Minibinder variants against the bacterial ribonuclease VapC

The binder covers a patch of VapC where helices meet short strands and loops, a surface of aliphatic and aromatic side chains mixed with glycines and charged residues. All structures and binding effects described here come from computation, not measurement.

Target sequence: MSERGLRPAREGQVLNGYLLDTNHCSRLLEGHPVIVERLDKLGGARVVTCVIVRGELIFMAQRSERPVVNEARVRDFLAAIGVYPVDAAAADVYGKLKAAVIGHFGPRNKTRRRKTKIEEIGFQENDLWIAAIAKRHGLVVVSADRDFERMAEAGDLSIEKWWSPEA

Starting binder, 72 residues: SYLDKLKEIDFDEVDYSKLTPIQKALVILFKRRIDIILENGEGTVKELILDPDIFLRKAQDLYKEIKEEQAQ

Computed backbone of the complex, before any changes:
């Protein structure tokens, strides 16, 4: 293979790729034709998921009718797609994102805001971690969950849907 | 070499119409990363693959499974 010189990606392009949420991963595992087609048509862009999604997929397999078979399928999928961990940089992004989300959506009263849990304003901790890992690596979150769009109102987060009921 | 072993996996020769949904998803994912590595060389392995030995073995296992199923 001849070596080609490294070139920076064009400005304004998605440089680092896509991080699939649990629902997109689950549907890809089922062979959902829209998601399979989108994946097939991607160029050299990176497609990954993260350790939070891994945990959710393993949990789903463990609760399924055929947990041994389904966990094996999940593990083969995880080997193929790639899984980013939580590192120190992702933890820093998570803390900043969580503070921004509470500041944007939480109550105006300072005493109440200091006591606000993110679940009280309609967010899940797992989704904050998924978003933080995506931001930490410069990835677009692939999700149809409106909570990621809500997070983007409070922070810098890129989101795409590869599948939704309306499309 | 690692690259030589990846070159032996030829997902272009499988009949995609006979793949199960999970097999098709896995083939697309494995093929994408293999193609990128083969086009860009060994330097990209660590950026794209957290465990190269597991990746290779799983890709080889899938390829062998598909070939055996489609040969019957």
């Amino acid at each position: 293979m001849s070596e080609r010189g490294l070139r920076p990606a064009r400005e304004g392009q998605v440089l680092n790729g896509y991080l699939l949420d649990t629902n997109h991963c689950s549907r890809l595992l089922e062979g959902h034709p829209v998601i399979v087609e989108r994946l097939d048509k991607l160029g050299g862009a990176r497609v990954v998921t993260c350790v939070i999604v891994r945990g959710e997929l393993i949990f789903m397999a463990q609760r399924s009718e055929r947990p041994v078979v389904n966990e094996a399928r999940v593990r083969d999928f995880l080997a193929a797609i790639g899984v980013y961990p939580v590192d120190a940089a992702a933890a820093d992004v998570y803390g900043k994102l969580k503070a921004a989300v509470i500041g944007h959506f939480g109550p105006r009263n300072k005493t109440r805001r200091r006591k606000t849990k993110i679940e009280e304003i309609g967010f899940q901790e797992n989704d904050l971690w998924i978003a933080a890992i995506a931001k930490r690596h410069g990835l677009v979150v692939v999700s149809a969950d409106r909570d990621f769009e809500r997070m983007a109102e409070a922070g810098d987060l890129s989101i795409e849907k590869w599948w939704s009921p309306e499309a | 070499s690692y690259l030589d072993k990846l070159k032996e996996i030829d997902f272009d020769e499988v009949d995609y119409s006979k793949l199960t949904p999970i097999q098709k998803a896995l083939v697309i994912l494995f093929k994408r990363r293999i193609d990128i590595i083969l086009e860009n060389g060994e330097g990209t392995v660590k950026e794209l693959i957290l465990d190269p030995d597991i990746f290779l073995r799983k890709a080889q296992d899938l390829y062998k499974e598909i070939k055996e199923e489609q040969a019957q």

Each mutant is made from, and compared with, the best design so far, called the parent.

1. K58A is predicted to be tolerated, with no clear change. Lys58, in the binder's fourth helix, forms a salt bridge with target Asp76 and rests against Ala79. Alanine gives up the bridge and only grazes Ala79, suggesting that this charge pair contributes little. The parent stays.

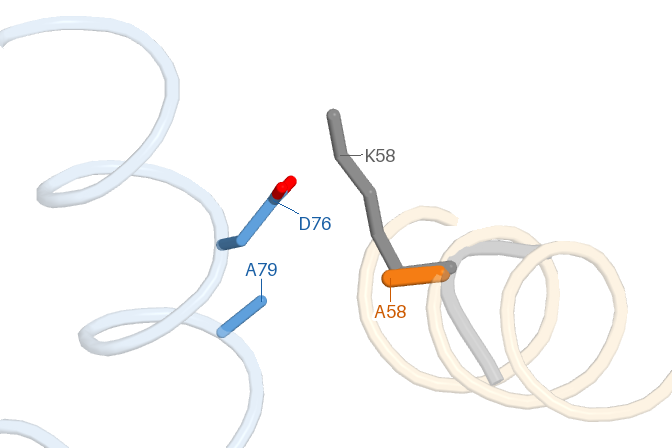
K58A near target Asp76 and Ala79, with the old side chain gray, the new one orange and target residues blue. Each close-up shows one of several predicted models, with close polar atoms joined by dashes; only those that persist from model to model count as bonds in the text.

2. I28W+E39M is predicted to weaken binding. In binder helix 2, Ile28 lies against target Leu39 and Asp40. Tryptophan keeps both, hydrogen-bonds to Asp40 and reaches target Val36, which binder Lys24 stops touching. Binder position 39 has no lasting contact either way. The ring may crowd its neighbours, but the swaps are not tested separately.

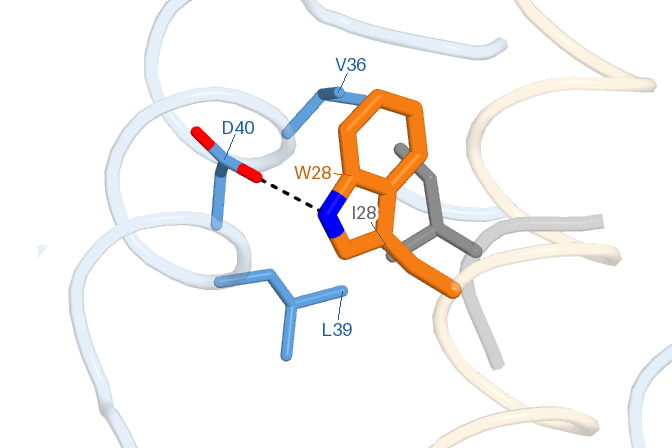
I28W with target Val36, Leu39 and Asp40.

3. A25R is inferior by the score. Ala25, in binder helix 2, sits against target Leu28. Arginine instead runs along target Leu29, Glu30 and Gly31, hydrogen-bonding to the Leu29 backbone. Despite gains elsewhere, binder Lys24 loses target Val36, and binder Ile28 and Leu29 lose target Leu39. The long, charged side chain probably unseats the helix.

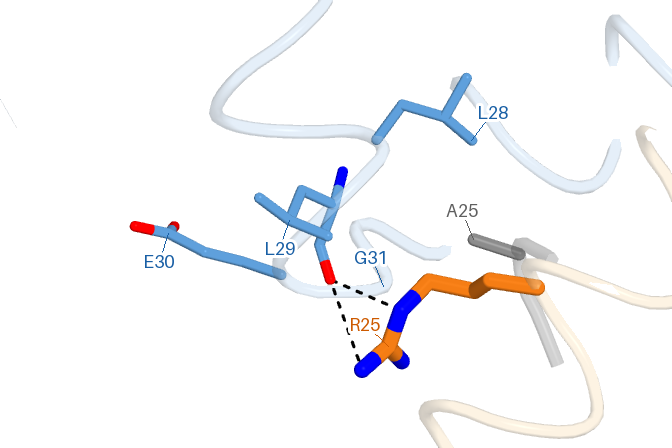
A25R with target Leu28, Leu29, Glu30 and Gly31.

4. K24W+L29I is predicted to be severely damaging. In the parent, Lys24 touches target Val36, and binder Leu29 nestles among target Leu39, Phe77, Ala80 and Ile81. The mutant cannot be placed reliably on the target, so its contacts cannot explain the loss.

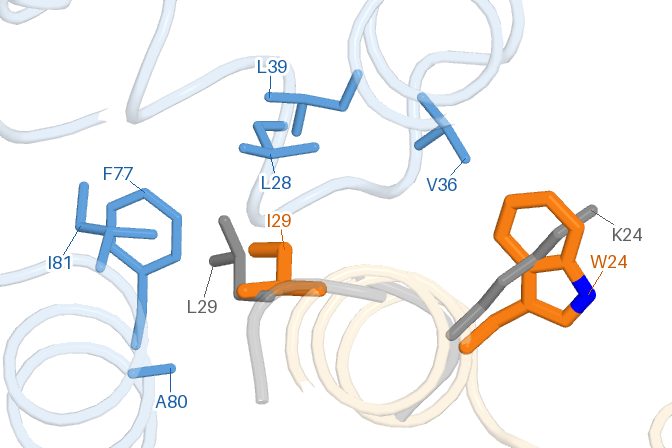
K24W+L29I with target Leu28, Val36, Leu39, Phe77, Ala80 and Ile81.

5. With A25V, predicted affinity increases. Valine retains alanine's contact with target Leu28 and adds Phe77, while binder Arg32 gains a hydrogen bond to the target's Ala45 backbone. A modestly larger nonpolar group seems to fill hydrophobic space that does not suit arginine. This mutant becomes the parent.

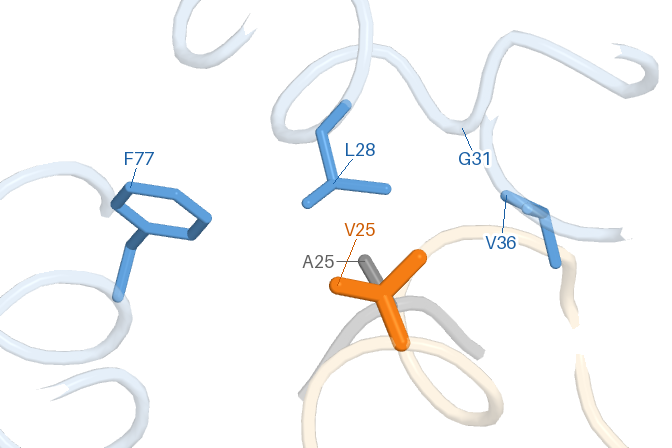
A25V with target Leu28, Gly31, Val36 and Phe77.

6. R32L+R33M is predicted to weaken binding greatly. Both arginines of binder helix 2 donate hydrogen bonds to the target backbone, Arg32 at Gly43 and Ala45, and Arg33 at Ala79. Leucine and methionine side chains cannot do this and merely skim the surface. Leaving those backbone groups without partners is a likely cost.

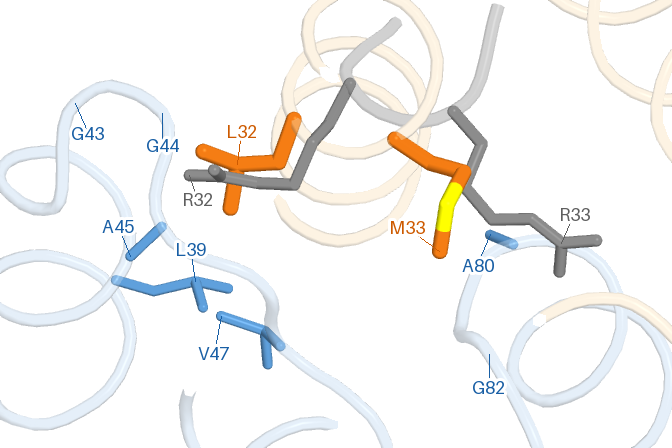
R32L+R33M with target Leu39, Gly43, Gly44, Ala45, Val47, Ala80 and Gly82.

7. For L26F+R33I, predicted affinity decreases. Binder Leu26 touches target Asp76, and phenylalanine extends this to Phe77 and Ala80, while binder Val25 loses Phe77. Isoleucine at 33 forfeits the hydrogen bond to target Ala79. Either the bulkier ring or the missing donor could be responsible.

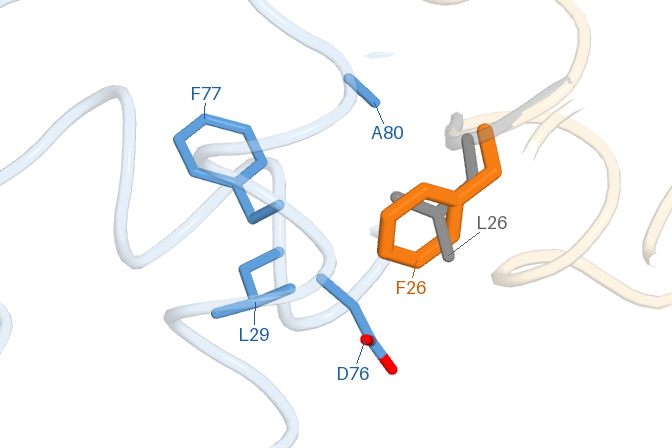
L26F with target Leu29, Asp76, Phe77 and Ala80.

8. R33N+I49G is predicted to strengthen binding greatly. The shorter Asn33 hydrogen-bonds to the target backbone at Ala80 instead of Ala79. In a binder loop, Gly49 sheds isoleucine's packing against target Val51, Val83 and Pro85 but keeps the main-chain hydrogen bond with Val83. Binder Ile36 and Leu50 now meet target Gly44 and Gly82, respectively, though Val25 loses target Phe77. Smaller residues may let the surfaces settle closer, but neither swap can be credited alone. Both enter the parent.

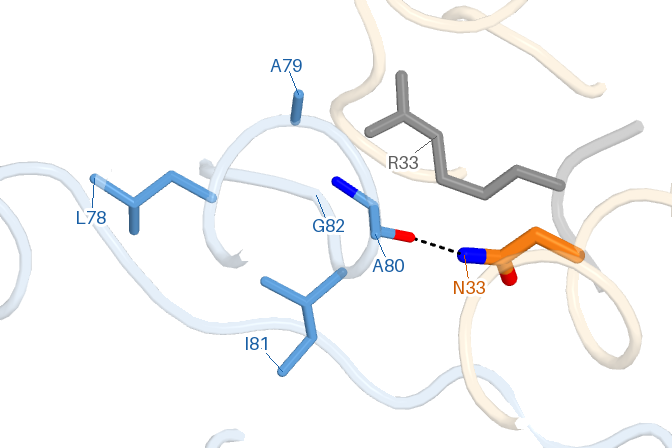
R33N with target Leu78, Ala79, Ala80, Ile81 and Gly82.

9. I28V+L50E is far inferior by the score. Valine preserves the contact with target Leu39. In the binder loop, Glu50 lies against target Ala79 where leucine met Gly82. Binder Gly49 loses its bond to target Val83, and Ile36 leaves target Gly44. The new charge may displace the loop, and a salt bridge gained between binder Glu47 and target Arg46 does not compensate.

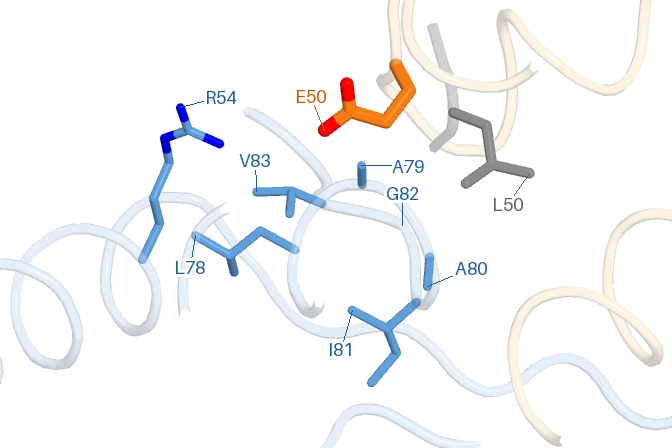
L50E with target Arg54, Ala79, Gly82, Val83 and their neighbours.

10. L29Y+I36Y is predicted to be strongly damaging. Tyr29 keeps leucine's contacts with target Phe77, Ala80 and Ile81 and adds Leu39 and Val47. Tyr36 abandons target Gly44 and just brushes Gln13. The extra contacts may reflect crowding, or burial of a hydroxyl among nonpolar groups, although either tyrosine could carry the penalty.

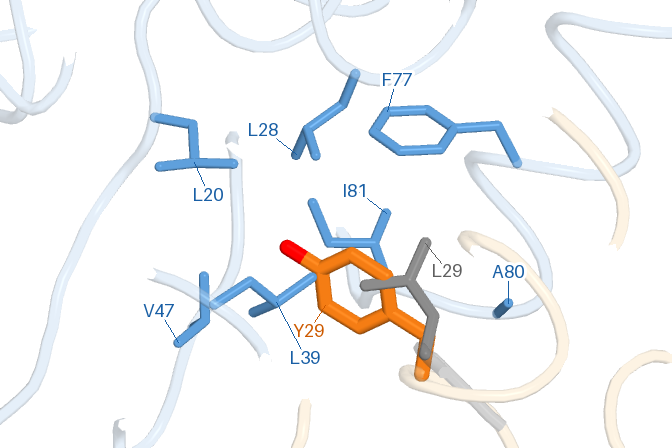
L29Y with target Leu39, Val47, Phe77, Ala80, Ile81 and nearby leucines.

11. E8K leaves predicted affinity about the same. Neither glutamate nor lysine at this site in binder helix 1 holds a contact with the target, which probably explains why reversing the charge matters little.

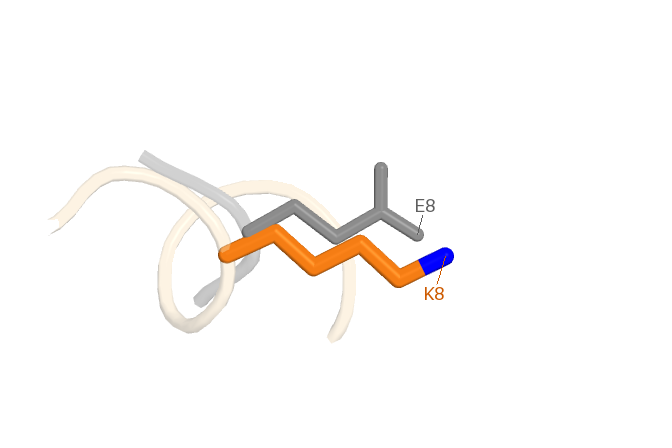
E8K, with no target residue near enough to draw.

12. L29V is predicted to be tolerated, without a gain. Valine still meets target Ala80 and Ile81 but no longer reaches Phe77, and binder Ile22 picks up target Arg73. A smaller aliphatic residue appears sufficient here. The parent keeps leucine.

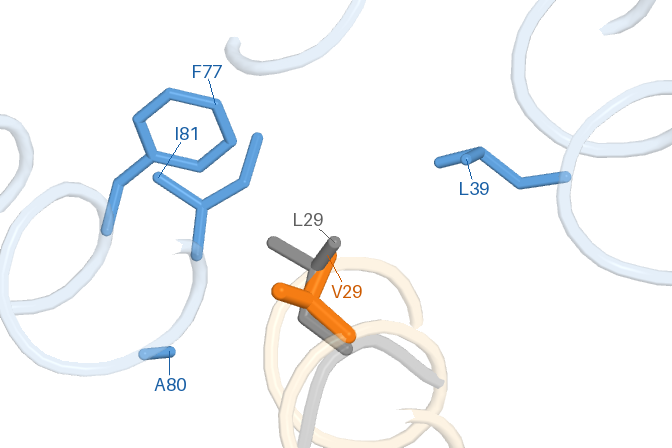
L29V with target Leu39, Phe77, Ala80 and Ile81.

13. I36L is level with the parent by the score. Both isomers reach from binder helix 2 to target Gly44. Glycine leaves its backbone exposed, and either branching pattern seems able to cover it.

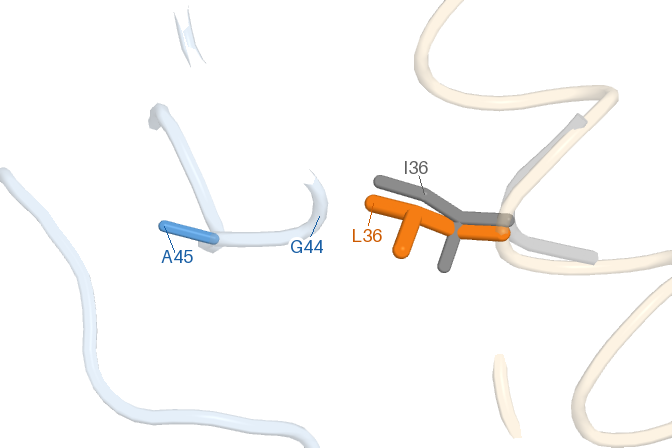
I36L with target Gly44 and Ala45.

14. V14I+I22E is predicted to be neutral. Binder loop position 14 stays out of steady contact. Ile22 only grazes target Leu29, whereas glutamate lies against target Arg73 and forms a salt bridge. The cost of taking the charges out of water may offset their attraction.

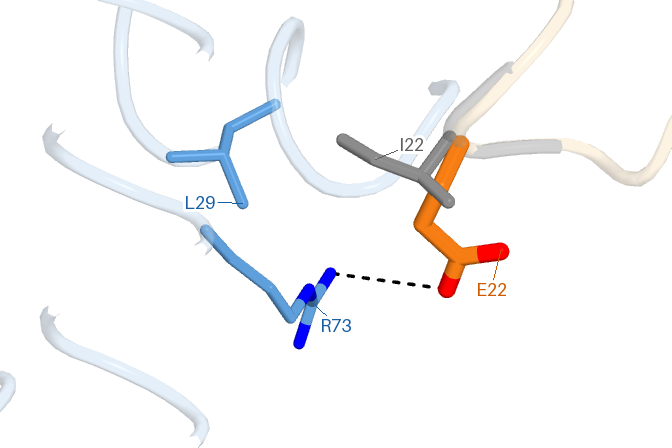
I22E with target Leu29 and Arg73.

15. With Y16R+R57Q, predicted affinity hardly changes. Arg16, in a binder loop, makes a salt bridge to target Asp40 where tyrosine has no stable contact. Position 57 in binder helix 4 remains unengaged. Again, an added charge pair brings no evident benefit.

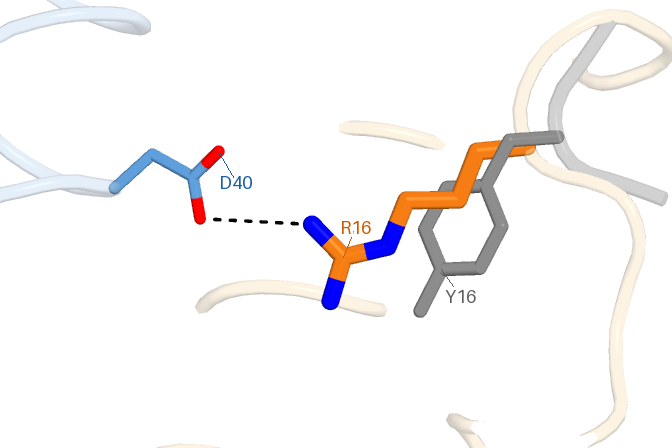
Y16R with target Asp40.

16. I22L is predicted to be tolerated but no better. Leucine trades a glancing touch on target Leu29 for packing against Arg73. Since glutamate is also accommodated, this site early in binder helix 2 appears permissive.

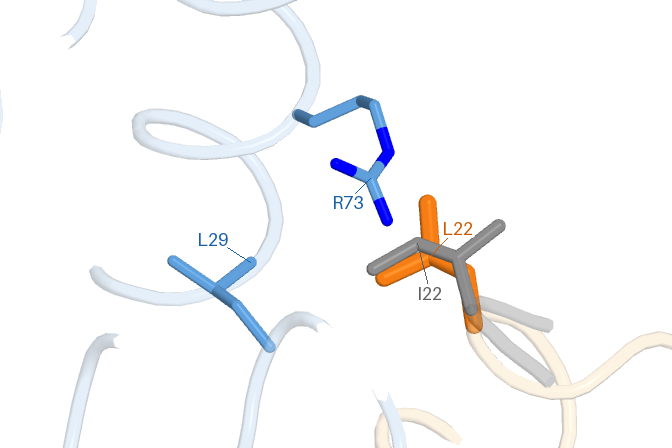
I22L with target Leu29 and Arg73.

17. D4E has no appreciable effect on predicted binding. The swap lengthens an acidic side chain in binder helix 1, and neither version engages the target steadily.

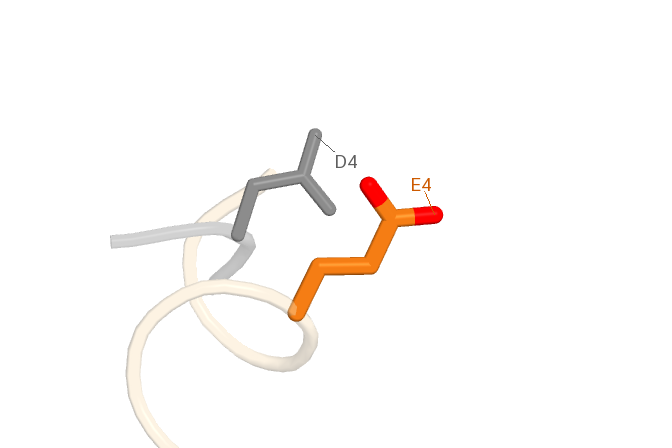
D4E, with no target residue near enough to draw.

18. I28V alone is predicted to be neutral. Valine, one carbon smaller, still rests against target Leu39. This points to L50E as the likely source of the large loss in mutant 9, which shares this parent.

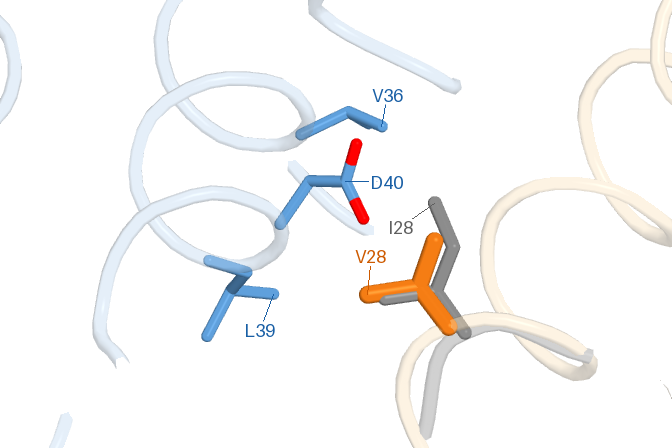
I28V with target Val36, Leu39 and Asp40.

19. I28V+L48I roughly matches the parent by the score. Val28 again keeps target Leu39, and Ile48 in binder helix 3 lies against target Arg46 as leucine does. These conservative swaps preserve the packing, and neither is carried forward.

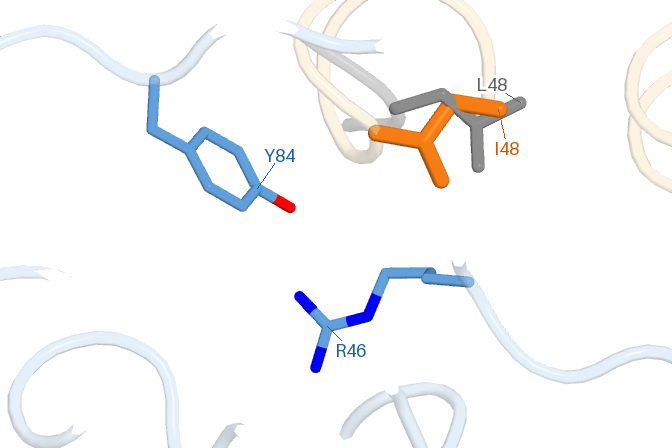
L48I with target Arg46 and Tyr84.

The best design is mutant 8, which carries A25V+R33N+I49G. It is far superior to the start by the score, and its interface is modelled with confidence.

Final sequence: SYLDKLKEIDFDEVDYSKLTPIQKVLVILFKRNIDIILENGEGTVKELGLDPDIFLRKAQDLYKEIKEEQAQ

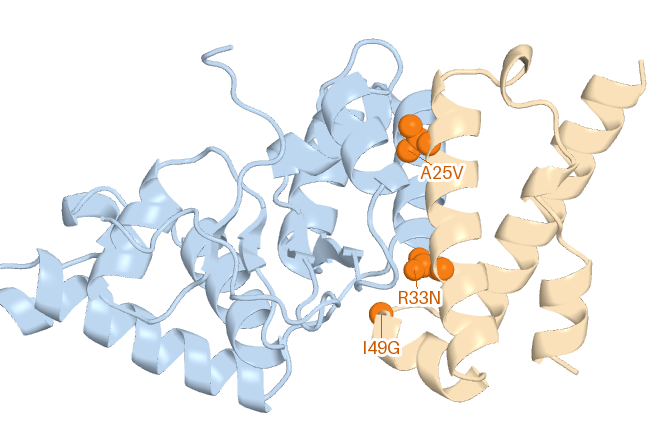
The whole final complex, with the target pale blue, the binder pale orange and side chains that differ from the start as orange spheres.

The predictions favor a helix that lays modest aliphatic side chains on the target's hydrophobic patch. Valine suits binder position 25, against target Leu28. Isoleucine or valine serves at 28, against target Leu39, and leucine or valine at 29, against target Ala80 and Ile81. Binder Leu26 and Phe30 complete this face, while isoleucine or leucine at 36 covers target Gly44.

Beside that patch, the predictions favor hydrogen bonds to the target's backbone. Binder Arg32 reaches target Leu39, Gly43 and Ala45, and Asn33 reaches target Ala80. Further along the binder, Glu47 and Gly49 make backbone hydrogen bonds with target Tyr84 and Val83, with Leu48 and Leu50 packing alongside. Asparagine at 33 and glycine at 49 are supported only as a pair.

The models argue against arginine at binder position 25 and, by inference, glutamate at 50. Less certainly, because the swaps come in pairs, they disfavor aromatic rings at 24, 26, 28, 29 and 36 and nonpolar residues at 32 and 33. Extra salt bridges around the rim offer little predicted gain.